# Shaping a minibinder for the catalytic subunit of molybdopterin synthase

A tryptophan on one strand of the target was this site's landmark, a broad aromatic surface for a binder to lean against. The target was the bacterial molybdopterin synthase catalytic subunit, which helps make the molybdenum cofactor. All structures and binding effects here were predicted by computer, and none was measured at the bench.

Target sequence: MIRITDREIDPSAVLEQVGALSDGAQILFLGTVRNHNEGRSVDGLRYEAYPEMAISVLEEIVAEARERFGGPRVAVVHRIGALDIGDVAVAVAVSAPHRGEAFDAARYVMEELKQRLPVWKEERYVGGEREWVAGKEPQP

Starting binder, 75 residues: MSPVEEALEILKKNGKGLKEKNKLYGAFKAEVKKSDLVEVIKELKKLDFEKIEFGVKDSEDEDYVILFVLARRKR

Predicted starting complex, target first:
Amino acid sequence: MIRITDREIDPSAVLEQVGALSDGAQILFLGTVRNHNEGRSVDGLRYEAYPEMAISVLEEIVAEARERFGGPRVAVVHRIGALDIGDVAVAVAVSAPHRGEAFDAARYVMEELKQRLPVWKEERYVGGEREWVAGKEPQP
Amino acid sequence: MSPVEEALEILKKNGKGLKEKNKLYGAFKAEVKKSDLVEVIKELKKLDFEKIEFGVKDSEDEDYVILFVLARRKR
Repeated sequence: MIRITDREIDPSAVLEQVGALSDGAQILFLGTVRNHNEGRSVDGLRYEAYPEMAISVLEEIVAEARERFGGPRVAVVHRIGALDIGDVAVAVAVSAPHRGEAFDAARYVMEELKQRLPVWKEERYVGGEREWVAGKEPQP
Repeated sequence: MSPVEEALEILKKNGKGLKEKNKLYGAFKAEVKKSDLVEVIKELKKLDFEKIEFGVKDSEDEDYVILFVLARRKR
């Protein structure tokens, strides 16, 4: 399962999209909204994307992970729109026969999506209006 | 000049608020005037990419759109 959603992510539902009787390992990674950025207090953020493009890139990343790490089962959900502190922005679930493949696939998917996923972040600082993370390339 | 660098030049010249996601993958976002959109897309399509895709959303400024570009470099 690969999704881009403007709704709250349910981590348990994402984890349920993977697993098999032949798989001895499951990993769930959650990326959450932190309460600060660059030393400034943050009270929320917004992700902007063209969903079809983001899904296309996630599909490529997942296909690469399957090829590289022995065909792990992978589910990825990325949230877009306005998020509050502590909200889950991204969930990656992986299952594989053994823990090595599961960890490697989960790390690969996360590292690649941070580099490649066309999702653009704008942080909301305490006491201020929205601000794009301008002047940083690539986006954090 | 690589096609990614050429795309950046086109978007800088014709758009505002340009953002890029790692030059290796050719992902861009910029605000472009509605009146310029067709010309900007035509210029980007001339570039030497294996594949290029476009998405458009409304901007807060009614004279602009948010143009999303996803380009695949040749191997």

The binder met that tryptophan, the target's Trp120, with a four-stranded sheet. Each design was built on, and compared with, the best so far, which we will call the reference. Every replacement was in the binder.

## Asparagine in place of Leu18, alanine in place of Gly55

Leu18, in a loop, had no lasting target contact, while Gly55, on the third strand, grazed the target's Tyr50 and Met53.

Predicted affinity decreased, so the starting binder remained the reference. Asn18 made no contact, and Ala55 pressed against both target residues. Even a methyl group may have crowded that spot, though either replacement could have been responsible.

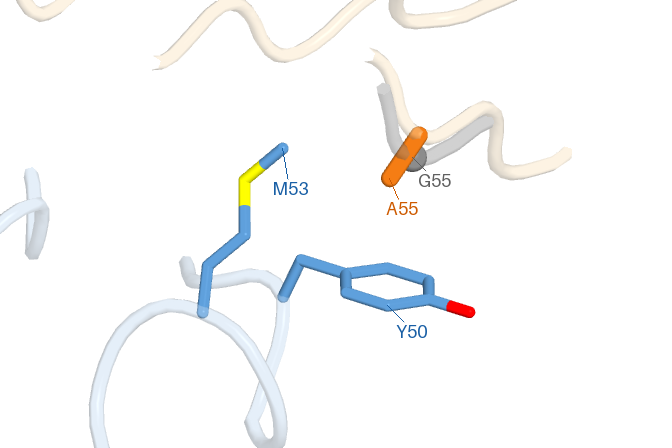
Alanine in place of Gly55 beside the target's Tyr50 and Met53, with the old residue gray, the new one orange and target residues blue. These views use one predicted model apiece and draw its polar contacts as dashes; a bond that most other predictions lack is treated as absent in the text.

## Proline in place of Lys29, valine in place of Gly55

Lys29, on the second strand, rested on the target's Trp120, and Gly55 lay near its Tyr50 and Met53.

This design underperformed badly in silico and could not be placed reliably on the target. Proline lacks the backbone NH that strands use for pairing, and valine needs far more room than glycine, so both were plausible causes.

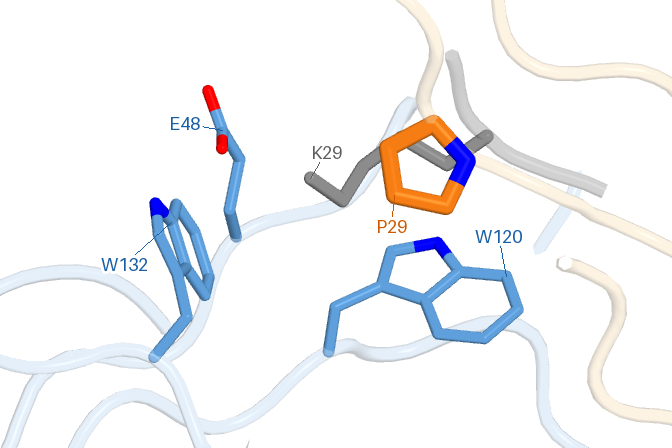
Proline in place of Lys29, overlaid on the reference pose, with the target's Glu48, Trp120 and Trp132.

## Aspartate in place of Glu53, tryptophan in place of Phe68, methionine in place of Leu70

The binder's Glu53 skimmed the target's Met53. On the fourth strand, Phe68 nestled among the target's Glu48, Ala49, Tyr50, Met53 and Trp120, while Leu70 covered its Met53 and Val57.

The replacements were predicted to diminish binding sharply and were dropped. No trustworthy pose emerged. Perhaps tryptophan was too large for so enclosed a position.

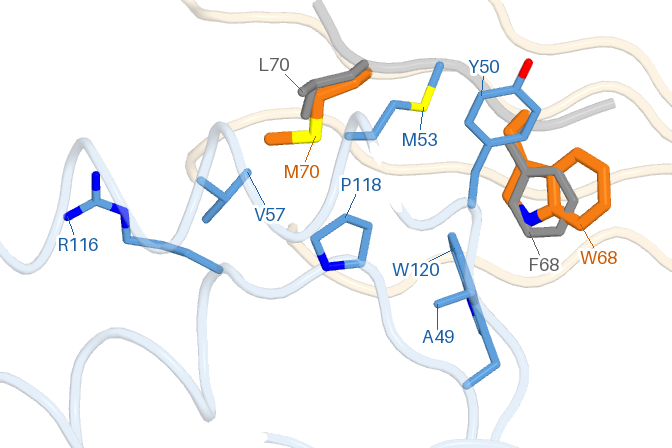
Tryptophan in place of Phe68 and methionine in place of Leu70, near the target's Tyr50, Met53, Val57 and Trp120.

## Arginine in place of Lys19, glutamine in place of Tyr25

Lys19, on the first strand, lay against the target's Trp120, and the loop residue Tyr25 leaned on its Arg116.

Predicted affinity increased, and this became the reference. Arg19 stayed on Trp120, while Gln25 only brushed the target's Val57, Glu60 and Arg116. Arginine's flat, charged tip suits aromatic rings, which may have helped, although the replacements were not tested apart.

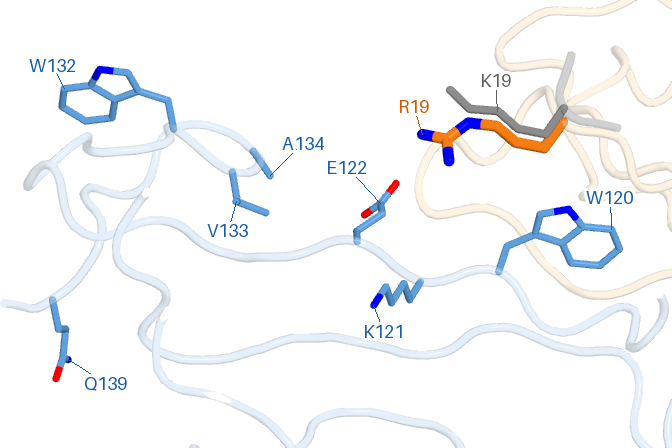
Arginine in place of Lys19, with target residues including Trp120, Glu122 and Trp132.

## Glutamate in place of Phe28, arginine in place of Lys29, asparagine in place of Lys57

Phe28 grazed the target's Trp120. Lys29 touched that ring and now formed a salt bridge with the target's Glu48. Lys57, on the third strand, lay along the target's Tyr50 and hydrogen-bonded to its Ala49 backbone.

Predicted affinity fell steeply, leaving the reference in place and no dependable pose to inspect. Asparagine may have been too short to reach Ala49, or a charge at 28 may have unsettled the fold.

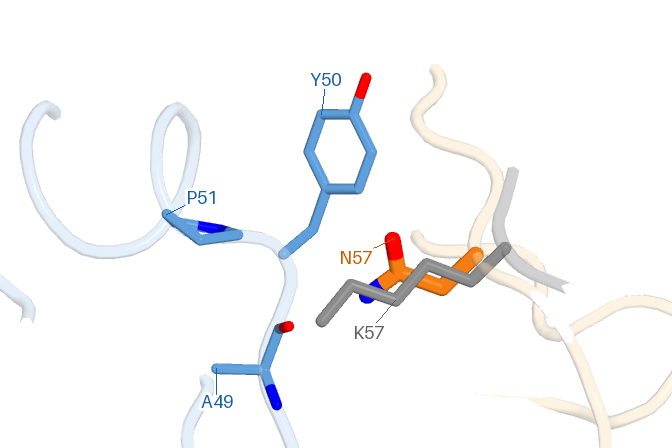
Asparagine in place of Lys57, overlaid on the reference pose, with the target's Ala49, Tyr50 and Pro51.

## Methionine in place of Glu20, lysine in place of Ile66

Glu20, on the first strand, hardly touched the target's Trp120. Ile66, on the fourth, just reached its Glu48.

The design outperformed the reference in silico and replaced it. Met20 remained marginal, but Lys66 lay against Glu48 and formed a salt bridge. That charge pairing was the likeliest benefit, even as the binder's Lys21 slipped off the target's Leu117.

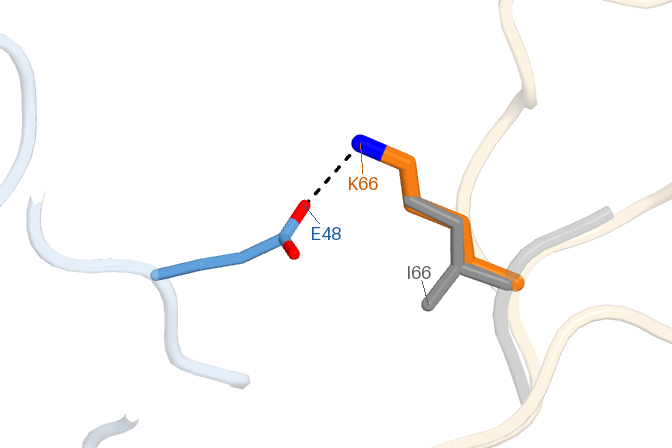
Lysine in place of Ile66, next to the target's Glu48.

## Tyrosine in place of Gln25, proline in place of Lys29

Gln25 now had no persistent contact, while Lys29 engaged the target's Glu48 and Trp120.

A large decrease in predicted affinity ruled this pair out. Tyr25 found no partner. Pro29 still touched Trp120, but the salt bridge vanished, the pose shifted and the binder's Phe68 left Glu48. Proline had probably distorted the strand.

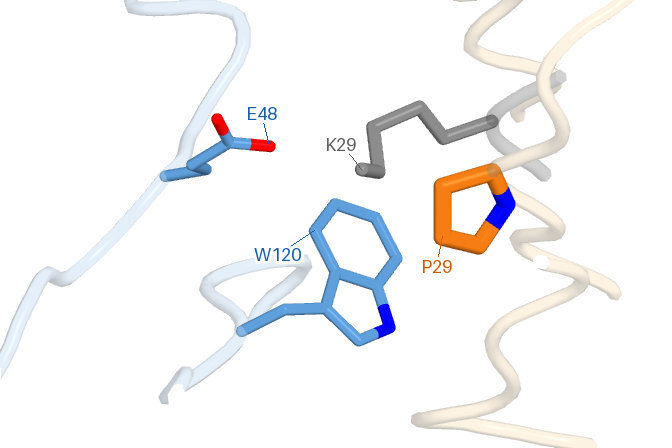
Proline in place of Lys29, with the target's Glu48 and Trp120.

## Methionine in place of Lys29, leucine in place of Lys57

Lys29 bridged to the target's Glu48 and rested on its Trp120, while Lys57 held its Ala49 backbone and Tyr50.

The design underperformed in silico and was set aside. Met29 kept Trp120 and Leu57 kept Tyr50, but both polar links disappeared, as did the contact between the binder's Phe68 and Glu48. Nonpolar side chains could preserve the packing, but apparently not make up for those combined losses.

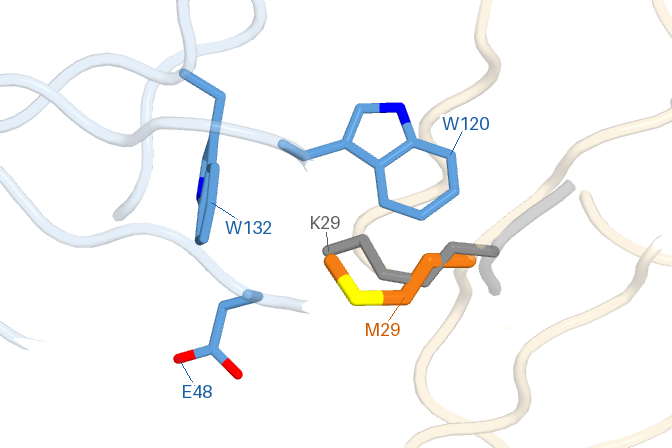
Methionine in place of Lys29, with the target's Glu48, Trp120 and Trp132.

## Aspartate in place of Leu24, methionine in place of Lys29, asparagine in place of Glu53

Leu24, in a loop, had no regular target contact. Lys29 met the target's Glu48 and Trp120, and the binder's Glu53 skimmed the target's Met53.

This combination was predicted to boost binding and was carried forward. Asp24 stayed clear of the target and Asn53 remained peripheral. Met29 packed against Glu48 and Trp120, while the binder's Lys57 picked up a salt bridge to Glu48. Methionine thus seemed acceptable when Lys57 could take over the charge pairing, suggesting that losing Lys57 had hurt the previous design.

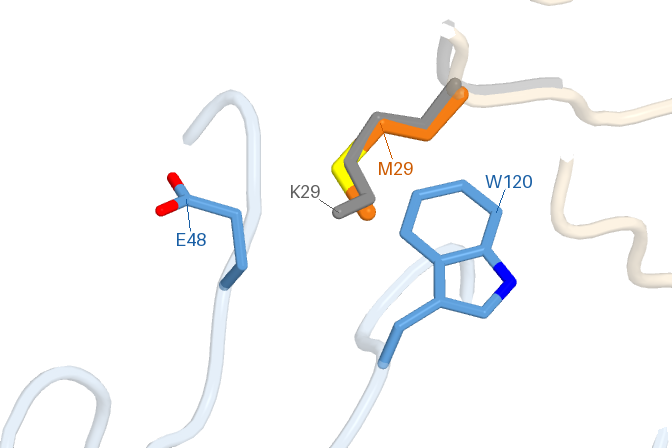
Methionine in place of Lys29, beside the target's Glu48 and Trp120.

## Glutamate in place of Met20, arginine in place of Lys66

Met20 brushed the target's Trp120, and Lys66 paired with its Glu48.

Predicted affinity decreased, and the reference stood. Glu20 made only glancing contacts. Arg66 kept the salt bridge but came close to the target's Arg46, a possible repulsion. Elsewhere, the binder's Lys21 traded the target's Trp120 for Leu117, its Asn22 left Arg116, and its Lys23 gained Glu112 and Gln115, so no single cause stood out.

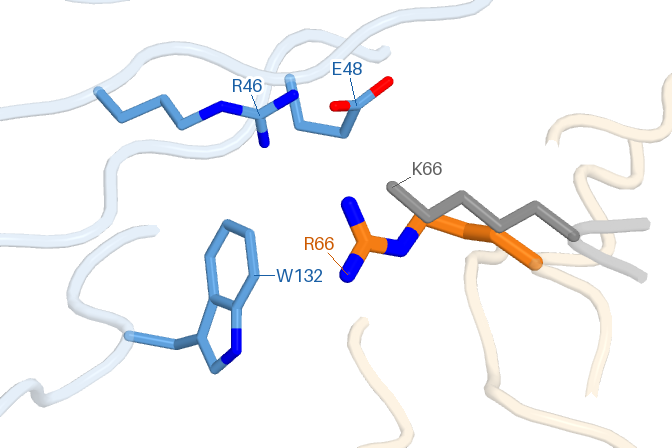
Arginine in place of Lys66, with the target's Arg46, Glu48 and Trp132.

## Methionine in place of Gly55, arginine in place of Lys57

Gly55 sat lightly by the target's Tyr50 and Met53, and Lys57 engaged its Glu48, Ala49 and Tyr50.

In silico, this pair greatly underperformed the reference and was discarded. Arg57 kept lysine's interactions, and Met55 packed against Tyr50 and Met53. The contacts showed no obvious fault, but every larger residue tried at 55 had accompanied a decline, hinting at a shortage of room.

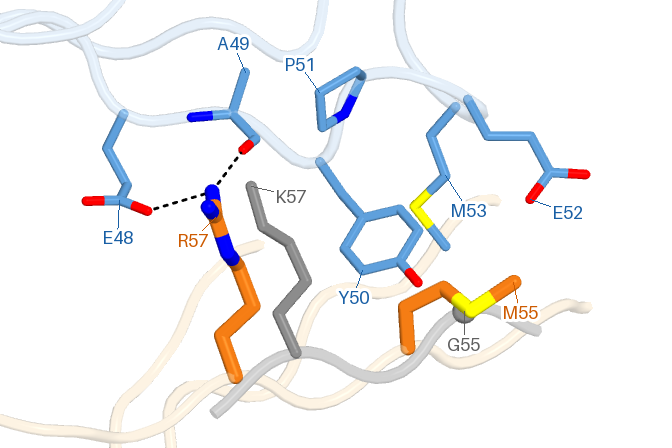
Arginine in place of Lys57 and methionine in place of Gly55, with target residues including Glu48, Ala49, Tyr50 and Met53.

## Valine in place of Phe28, glutamine in place of Arg72

Phe28 scarcely touched the target's Trp120. Arg72, on the fourth strand, formed a salt bridge with Glu60 on a target helix.

These replacements were predicted to diminish binding severely and were not kept. Val28 still grazed Trp120, but neutral Gln72 lost hold of the target. The missing salt bridge was a likely cost, though valine may also have supported the fold less well.

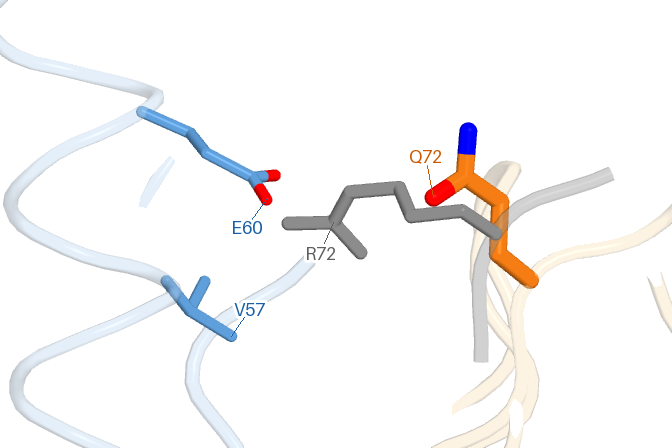
Glutamine in place of Arg72, near the target's Val57 and Glu60.

## Glycine in place of Asn22, proline in place of Gly26

Both positions lay in the loop after the first strand. Asn22 rested on the target's Arg116 and shared a backbone hydrogen bond with its Gln115, while Gly26 had no steady partner.

Predicted affinity rose, giving a new reference. Gly22 kept the hydrogen bond and Pro26 stayed off the target, but the binder's Ala27 now settled onto the target's Pro118 and Trp120. Glycine permits unusual turns and proline restricts motion, so together they may have reshaped the loop.

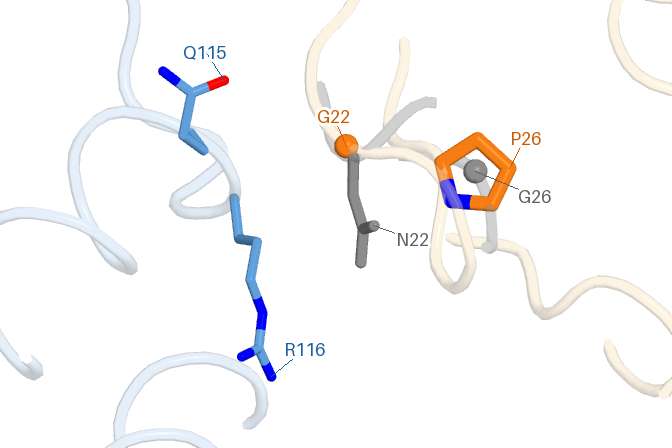
Glycine in place of Asn22 and proline in place of Gly26, with the target's Gln115 and Arg116.

## Leucine in place of Phe28, tyrosine in place of Leu70

Phe28 was at the margin of the target's Trp120, and Leu70 covered its Met53 and Val57.

The reference stayed, because predicted affinity dropped markedly. Both new residues kept the same partners, so the contacts did not explain the loss. Tyrosine may have been too bulky, or Phe28 may have been needed within the binder.

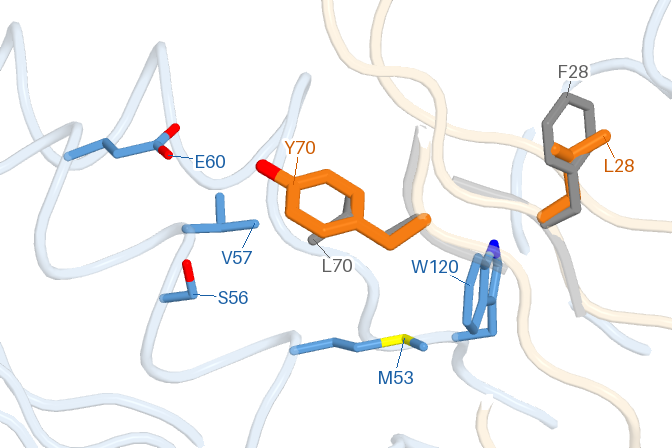
Tyrosine in place of Leu70 and leucine in place of Phe28, with target residues including Met53, Val57 and Trp120.

## Asparagine in place of Gly22, lysine in place of Met29, glutamate in place of Lys66

Gly22 bonded to the target's Gln115 backbone, and Met29 spanned its Glu48, Trp120 and Trp132. Lys66 paired with Glu48, despite the target's Arg46 nearby.

This design underperformed by a wide margin in silico and was abandoned. Asn22 lost the hydrogen bond, Lys29 kept only Trp120, and Glu66 put a negative charge beside Glu48. The binder's Lys57 lost its salt bridge and Phe68 also left Glu48, consistent with repulsion disrupting that region.

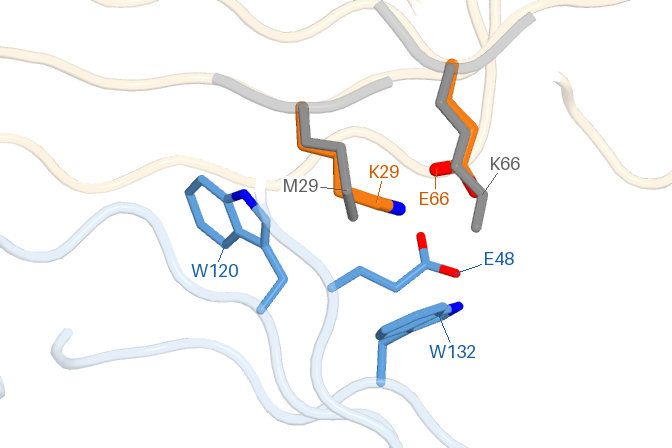
Lysine in place of Met29 and glutamate in place of Lys66, with the target's Glu48, Trp120 and Trp132.

## Tyrosine in place of Leu8, histidine in place of Asn53

Leu8, in the first helix, grazed the target's Pro138, and the binder's Asn53 skimmed the target's Met53.

Predicted affinity was essentially unchanged, and the reference was retained. Tyr8 had no lasting contact and His53 stayed marginal, suggesting that neither position contributed much.

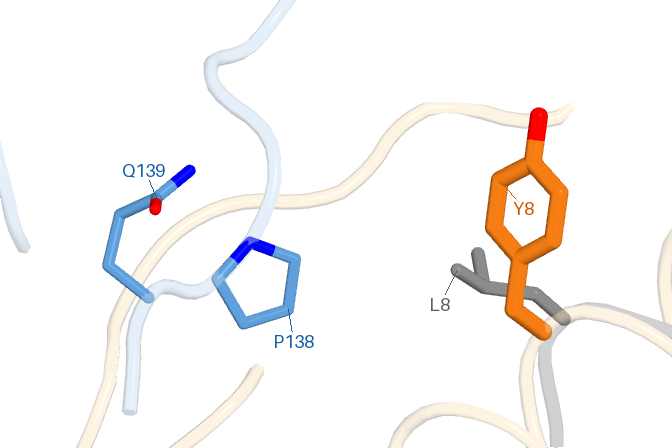
Tyrosine in place of Leu8, near the target's Pro138 and Gln139.

## What the predictions favored

The best design was the one that introduced Gly22 and Pro26. It also carried Arg19, Met20, Asp24, Gln25, Met29, Asn53 and Lys66, and far outperformed the starting binder in silico, with a confidently predicted interface.

Final binder: MSPVEEALEILKKNGKGLRMKGKDQPAFMAEVKKSDLVEVIKELKKLDFEKINFGVKDSEDEDYVKLFVLARRKR

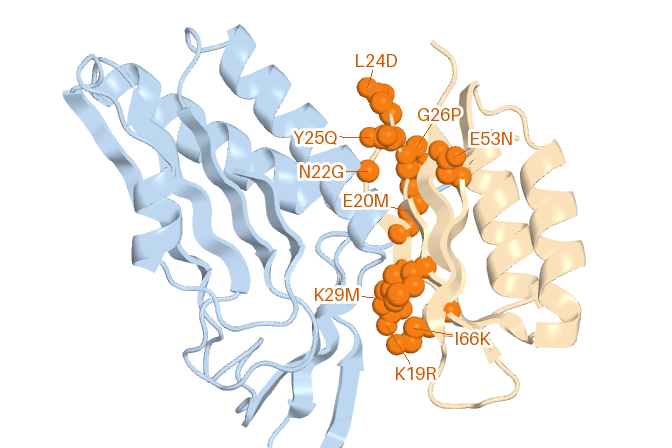
The whole final complex, with the target pale blue, the binder pale orange and side chains that differ from the start as orange spheres.

The predictions favored surrounding the target's Trp120 with the binder's long Arg19, Lys21 and Met29 side chains, small Ala27 and aromatic Phe68. Nearby, Lys21 hydrogen-bonded to the target's backbone at Leu117 and Val119, and Gly22 at Gln115. The target's acids called for positive partners: binder Lys57 and Lys66 for Glu48, and Arg72 for Glu60. Its Tyr50, Met53 and Val57 suited the nonpolar Phe68 and Leu70, with little Gly55 alongside.

Since replacements always came in groups, the cautions were inferences. On the binder, the predictions argued against proline at 29, anything larger than glycine at 55, bulkier residues at 68 or 70, an acid at 66, and giving up Phe28, Lys57 or Arg72.